Student: The target is a putative pterin-4-alpha-carbinolamine dehydratase from Actinomycetes.

Target sequence: MASMTDKKQILTPEQITDADLTGWDNKGDHITASFDTGDFATALQLVNLIGESAEEANHHPDITLTYGAVDVALSSHDVGGLTIRDVELARVINDHAKGLNLS

Starting minibinder: MSAGSEPIYVYERDGISVVIARMPERGYAVLVEARPADGELIAAHLSFRPRSRAEARRVARRHVRRFRRELRRYRRAA

Here is the predicted structure of the unmutated complex.
Amino acid sequence: MASMTDKKQILTPEQITDADLTGWDNKGDHITASFDTGDFATALQLVNLIGESAEEANHHPDITLTYGAVDVALSSHDVGGLTIRDVELARVINDHAKGLNLS
Amino acid sequence: MSAGSEPIYVYERDGISVVIARMPERGYAVLVEARPADGELIAAHLSFRPRSRAEARRVARRHVRRFRRELRRYRRAA
């Protein structure tokens, strides 16, 4: 069985489902989540945490910051699909949201 | 923007700003910000996904339209 540790291997829909990414919607070639933060200061905190993790992973999501919400989209444009990089960063982002007491 | 990228497009009008920069590895970064008259940031979009100048401009235009709506909502609530 091919390992999910290959950072450039495109994941199947079943592999994305099995990753159990609470709060993330699979759009086919990208996954998205929206975090309601209640105010702008908390939204900025989440964006800063996401940015730090994105730099550490060398994998950068699209981030939209609006008043009281942060929308995130992840994809692996170099291969035209979803890879383990997207799954791993989505989990890290969920941990950040949990640390800020967000759903 | 990082010190390693240079803007190829800069725009500012009516509280909306756009920066598009060429990134290493054949990509583009798009930053769109909304700031009302006093300069406080109320919305921002950052993307590294565009792979062409045309795609980057399309992303920028979409968020400019969205952020004009956000500015209108902000001004009504203020």

Tutor: The structures here are modeled, so every effect on binding is a prediction rather than a measurement.

Student: What happens with A43R/H45Y in the binder?

Tutor: It ranks far worse than the start, which remains the incumbent. Both positions lie on the binder's fourth strand, where A43 rests against target T66 and H45 hydrogen-bonds to target T64 and the I63 backbone. The variant has no reliable placement. Bulkier side chains may crowd this strand, though either mutation could be responsible.

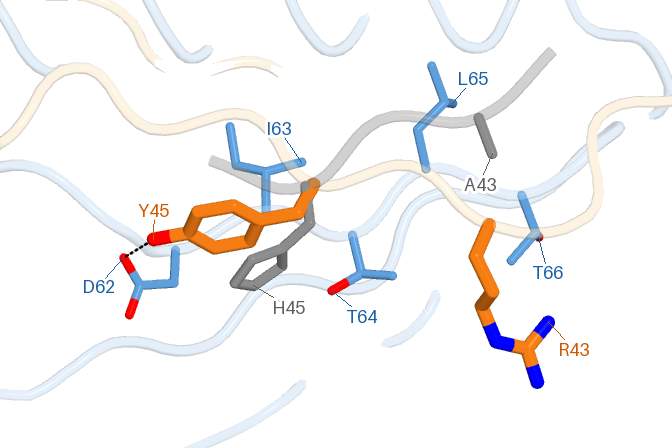
A43R/H45Y near target I63, T64 and T66, with old side chains gray, new ones orange and target residues blue. These views use one predicted model apiece and draw its polar contacts as dashes; the text counts only contacts that most of the models share.

Student: And H45V/R49A?

Tutor: This also ranks far worse, with no dependable pose. In the loop after that strand, binder R49 forms a salt bridge with target D62, hydrogen-bonds to S75 and leans on H77. Valine and alanine offer no polar side-chain groups, which plausibly costs both anchors.

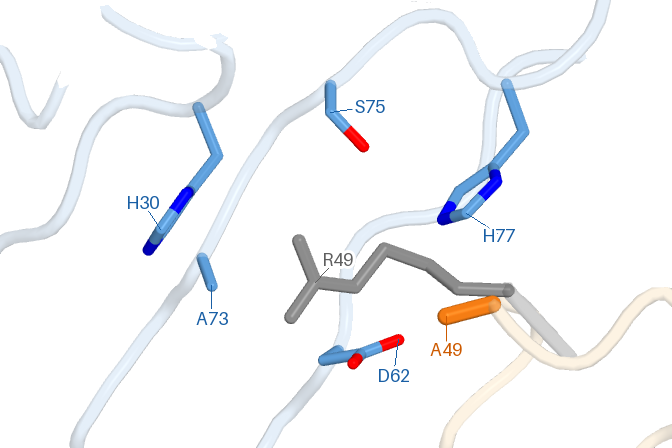
R49A overlaid on the earlier design's pose, near target D62, S75 and H77.

Student: How does L46W/H63Y fare?

Tutor: It outperforms the start in silico and becomes the incumbent. Binder W46 keeps leucine's backbone pairing with target I63 and adds packing against V47, I63 and L65, a nonpolar patch suited to a broad ring. Binder Y63, on the helix, only grazes target T64, as histidine did, and binder R66 loses its salt bridge to target D71. Tryptophan is the likelier contributor, but it is not isolated.

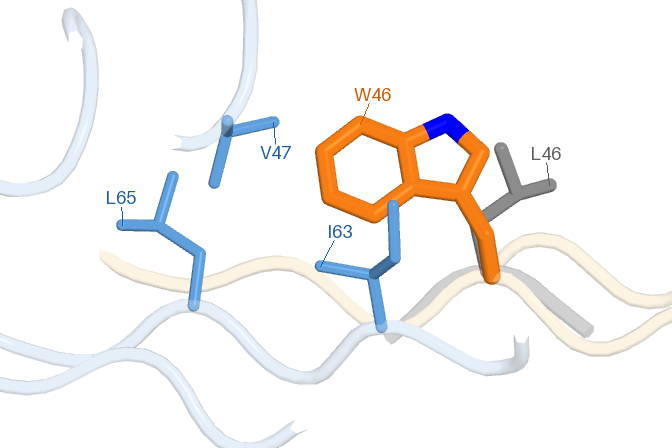
L46W beside target V47, I63 and L65.

Student: What about S47G/R66K on top of that?

Tutor: The pair ranks better and is carried forward. On the strand, glycine gives up serine's hydrogen bond to target D62, while helix position 66 stays marginal. Binder H45 loses its bond to the target I63 backbone, but binder R49 gains one to target H30, and binder Y63 settles against target T64. The interface may be seating itself a little differently.

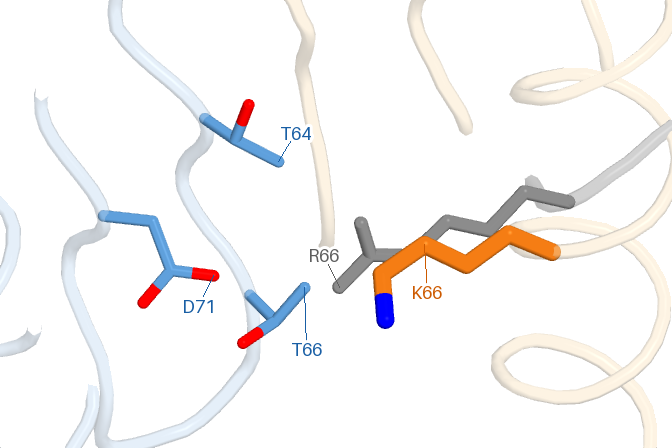
R66K near target T64, T66 and D71.

Student: What does R49F/F67E do?

Tutor: It underperforms badly in silico, and the binder's placement becomes uncertain. Phenylalanine cannot reproduce R49's hydrogen bond to target H30 or complement the acidic D62. Glutamate meanwhile puts a charge at a nonpolar helix position that skims target T64, L65 and T66. Either could hurt.

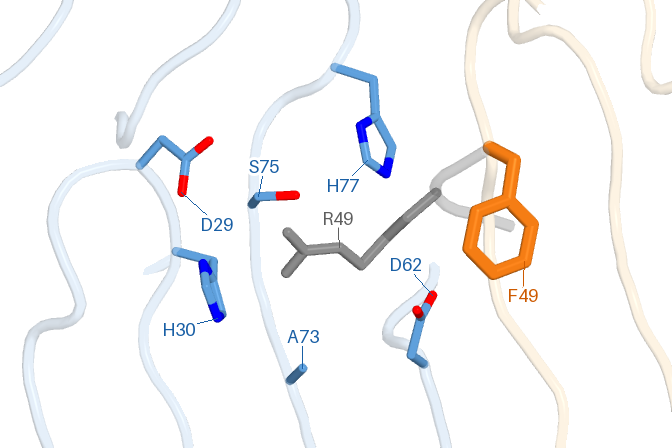
R49F overlaid on the earlier design's pose, near target H30, D62 and H77.

Student: Suppose the step is E33L/H45F/R51M/V59L.

Tutor: That ranks far worse, without a convincing pose. Binder E33, on the third strand, and V59, on the helix, have no steady target contact, and loop residue R51 only brushes target H77 and G80. The clearest suspect is H45F, since phenylalanine cannot hydrogen-bond to target T64.

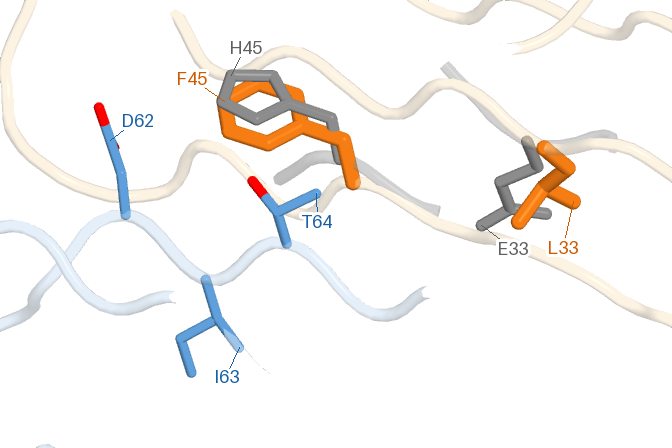
H45F and E33L, shown with target D62, I63 and T64.

Student: And L41A/A44E/H45N/Y63T?

Tutor: Again the design ranks far worse and finds no reliable position. Binder A44 pairs its backbone with target L65, where a charged side chain may fit poorly. Asparagine may not match H45's bond to target T64, threonine removes the ring lying on that same residue, and alanine shortens a loop side chain near target F40.

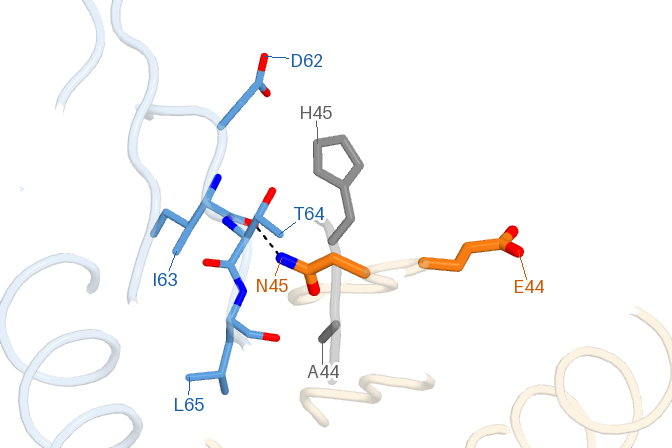
H45N and A44E near target T64 and L65.

Student: How about A44S/G47A/F48H/R49K?

Tutor: Modest as they look, these rank far worse, leaving no trustworthy pose. Binder A44 and loop residue F48 bond through their backbones to target L65 and D62, and G47 sits near D62. Lysine keeps R49's charge but lacks its flat, branched tip, which may matter between target H30, D62 and H77.

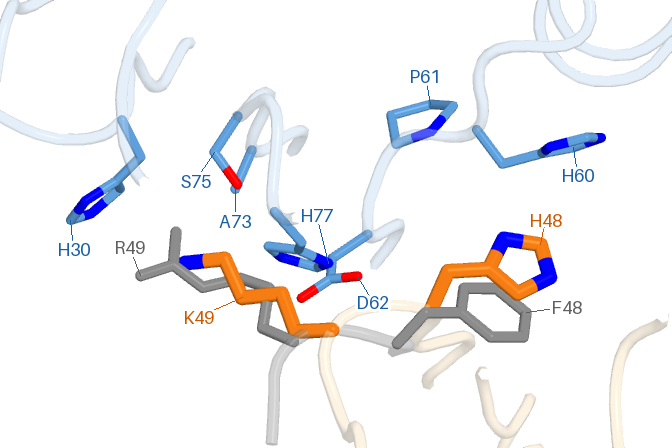
R49K and F48H near target H30, D62 and H77.

Student: What if G47S/Y63H restores two starting residues?

Tutor: It ranks worse, so the incumbent stands. Binder S47 regains its hydrogen bond to target D62, and some other early contacts return. However, binder H63 hardly reaches target T64, F48 loses its backbone bond to target D62, and R49 leaves target H30. Recovering one hydrogen bond need not improve the whole interface.

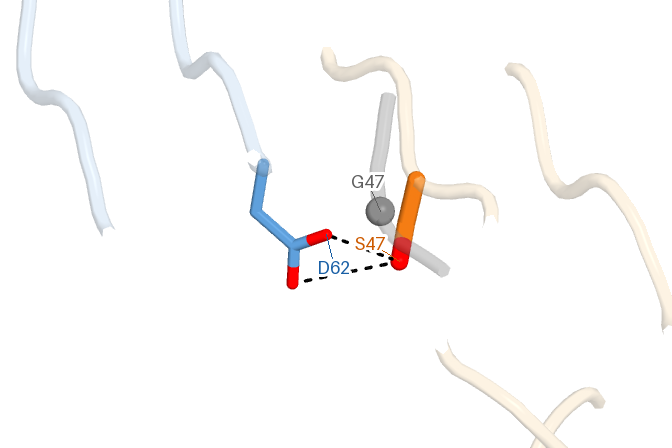
G47S beside target D62.

Student: What comes of Y9F/R26L/F48K/R51Y?

Tutor: This set outperforms the incumbent in silico and replaces it. Where arginine made only a glancing contact, binder Y51 packs against target H77 and hydrogen-bonds to its side chain and backbone. A ring bearing a hydroxyl suits both jobs, making it the likeliest contributor. Binder K48 retains the backbone bond to target D62, while F9 on the first strand and L26 in a loop make no steady contact. Binder R49 loses its bond to target H30.

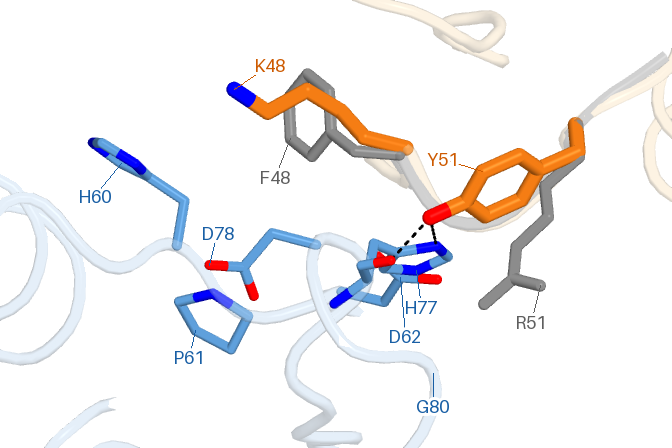
F48K and R51Y near target D62, H77 and G80.

Student: And F67Q/E70H on the helix?

Tutor: That ranks far worse, with no settled pose. In the incumbent, binder F67 lies against target T64 and E70 against T66. Glutamine makes the first position polar, and histidine changes the second's shape and charge. Either might disturb how the helix sits.

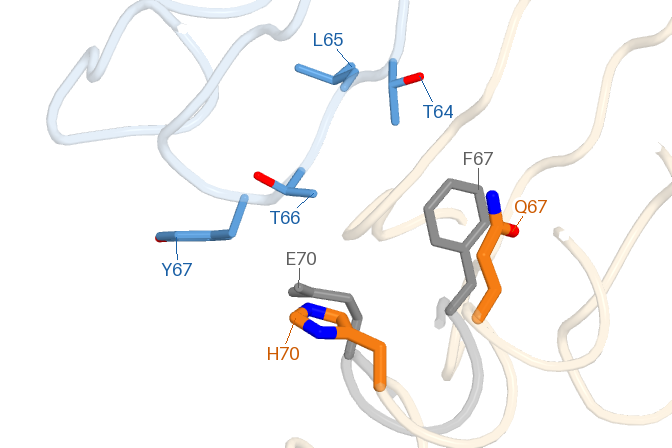
E70H and F67Q near target T64 and T66.

Student: What is the result of G47P/K48S?

Tutor: It underperforms by a wide margin in silico, despite new contacts. Binder S48 keeps the backbone bond to target D62 and adds hydrogen bonds to D62 and H77, while P47 grazes target P61 and D62. But binder Y51 loses packing and a hydrogen bond with target H77, and R49 stops packing with H30. Proline's rigid backbone may redirect the loop.

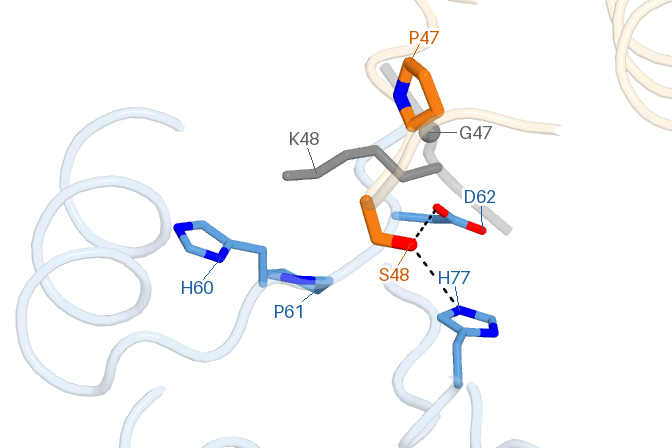
K48S and G47P near target P61, D62 and H77.

Student: And L41M/K48E/Y51L/E70G?

Tutor: The variant ranks far worse and cannot be placed reliably. Leucine lacks Y51's hydroxyl for target H77, glutamate brings negative charge near target D62, and glycine removes the side chain resting on target T66. Binder position 41 is only lightly engaged with target F40 and L65, so it seems less suspect.

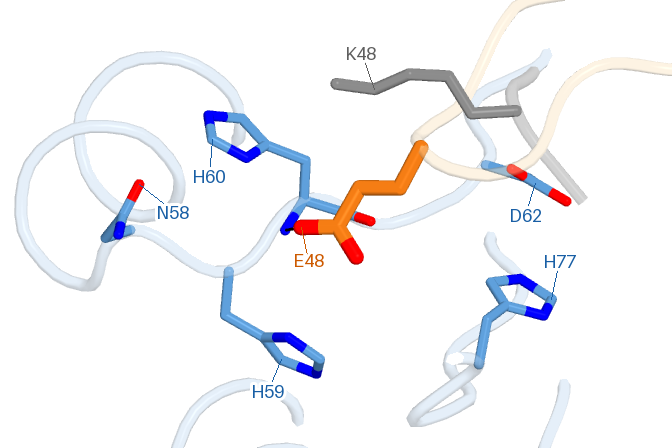
K48E near target H60, D62 and H77.

Student: How does I8V/F67L do?

Tutor: It ranks better and becomes the incumbent. The mutated positions' own contacts do not explain this: binder position 8, on the first strand, has no steady contact either way, and L67 gives up phenylalanine's packing on target T64. The benefit may be indirect, since binder K66 now lies against target T64, and R49 gains a salt bridge to target D29 and a hydrogen bond to H30.

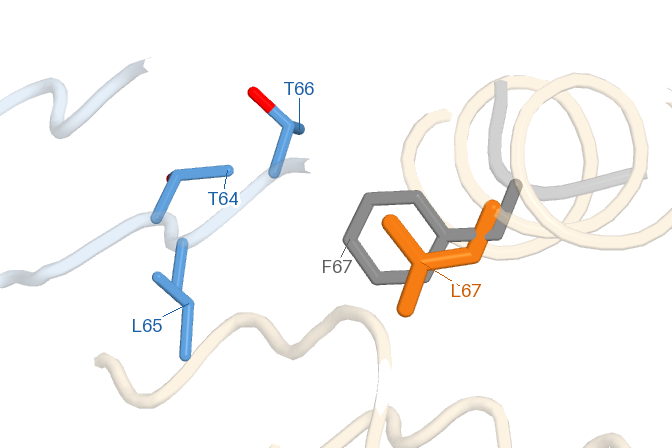
F67L near target T64, L65 and T66.

Student: What about H45S/G47N?

Tutor: It ranks far worse, and no credible pose emerges. Serine may be too short to replace H45's hydrogen bond to target T64, while asparagine adds bulk beside target D62, where glycine takes up little room.

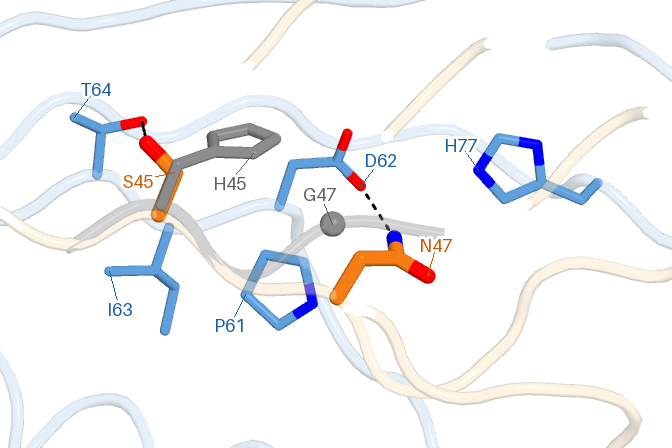
H45S and G47N near target D62 and T64.

Student: And H45F/W46L?

Tutor: This underperforms heavily in silico. Binder F45 packs against target D62 and T64 but makes no hydrogen bond. L46 preserves backbone pairing with target I63 but loses tryptophan's packing on V47, I63 and L65. Binder R49 also trades target D29 and H30 for a salt bridge with D62. Added contacts with target F40 and Y67 apparently do not compensate.

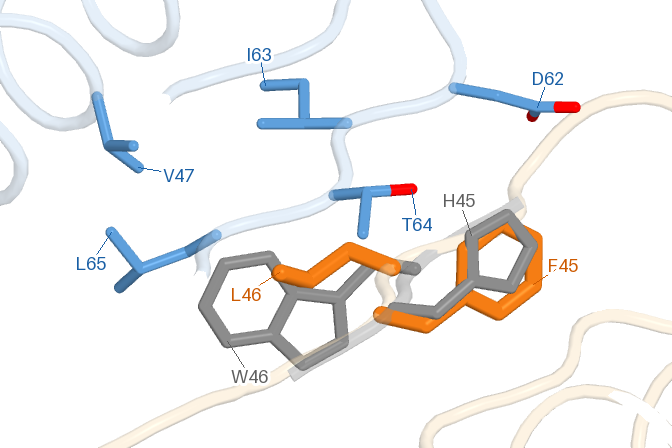
W46L and H45F near target V47, I63, T64 and L65.

Student: What does L26P/H45V/K48N/Y51T give?

Tutor: A design that ranks far worse, with an uncertain pose. In the incumbent, binder L26 and Y51 both pack against target H77, K48 against H60, and H45 bonds to T64. This step alters all those side chains, so no single one can be blamed.

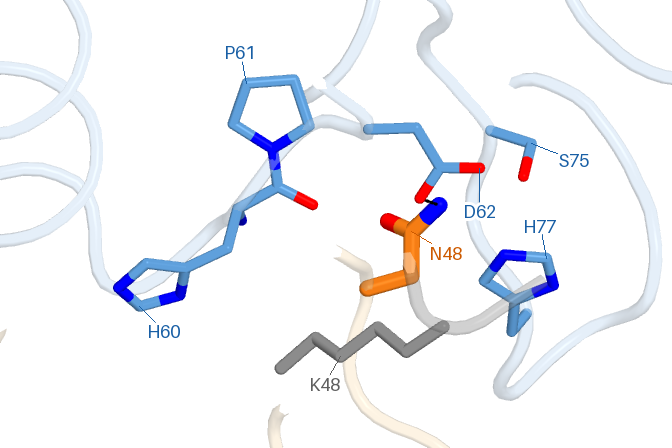
K48N near target H60, D62 and H77.

Student: And A44R/K48E/Y51W/K66R?

Tutor: It ranks far worse too, with no dependable placement. Arginine may crowd binder position 44 beside target L65, glutamate could repel target D62, and tryptophan lacks tyrosine's hydroxyl for target H77. K66R changes a helix residue now resting on target T64.

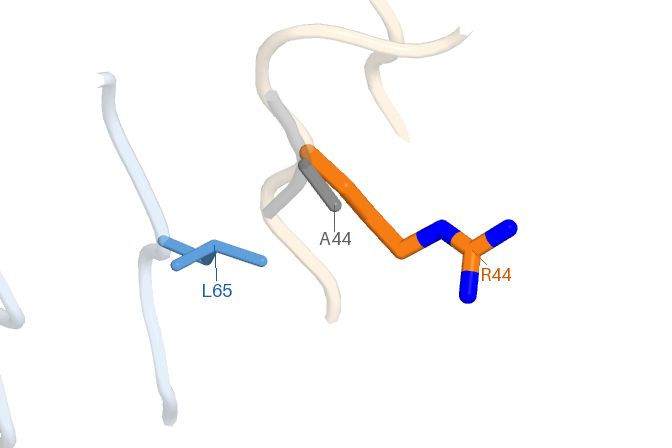
A44R beside target L65.

Student: Which design comes out best overall?

Tutor: The incumbent from the I8V/F67L step, which also carries Y9F/R26L/L46W/S47G/F48K/R51Y/H63Y/R66K. It ranks far better than the start, and its interface is confidently predicted.

Final sequence: MSAGSEPVFVYERDGISVVIARMPELGYAVLVEARPADGELIAAHWGKRPYSRAEARRVARRYVRKLRRELRRYRRAA

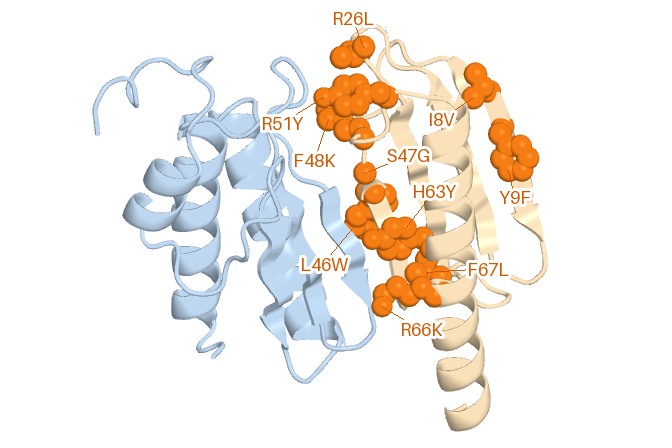
The final complex, with the target pale blue, the binder pale orange and side chains that differ from the start as orange spheres.

Student: So what does this target want from a binder?

Tutor: The predictions favor a strand and adjoining loop whose backbone at binder positions 44, 46 and 48 bonds to target L65, I63 and D62. Along it, they favor a small residue at 44, histidine at 45 for target T64, tryptophan at 46 for the nonpolar V47, I63 and L65 patch, and glycine at 47.

In the loop, they favor lysine at 48 against target H60, arginine at 49 for target D29 and H30, and tyrosine at 51 for target H77, assisted by binder L26. On the helix, binder Y63 and K66 cover target T64, and E70 meets target T66 and the Y67 backbone.

They disfavor replacing binder H45 or R49, putting proline at 47 or glutamate at 48, and making 67 polar. Those mutations always come with others, so these are patterns across steps rather than isolated effects.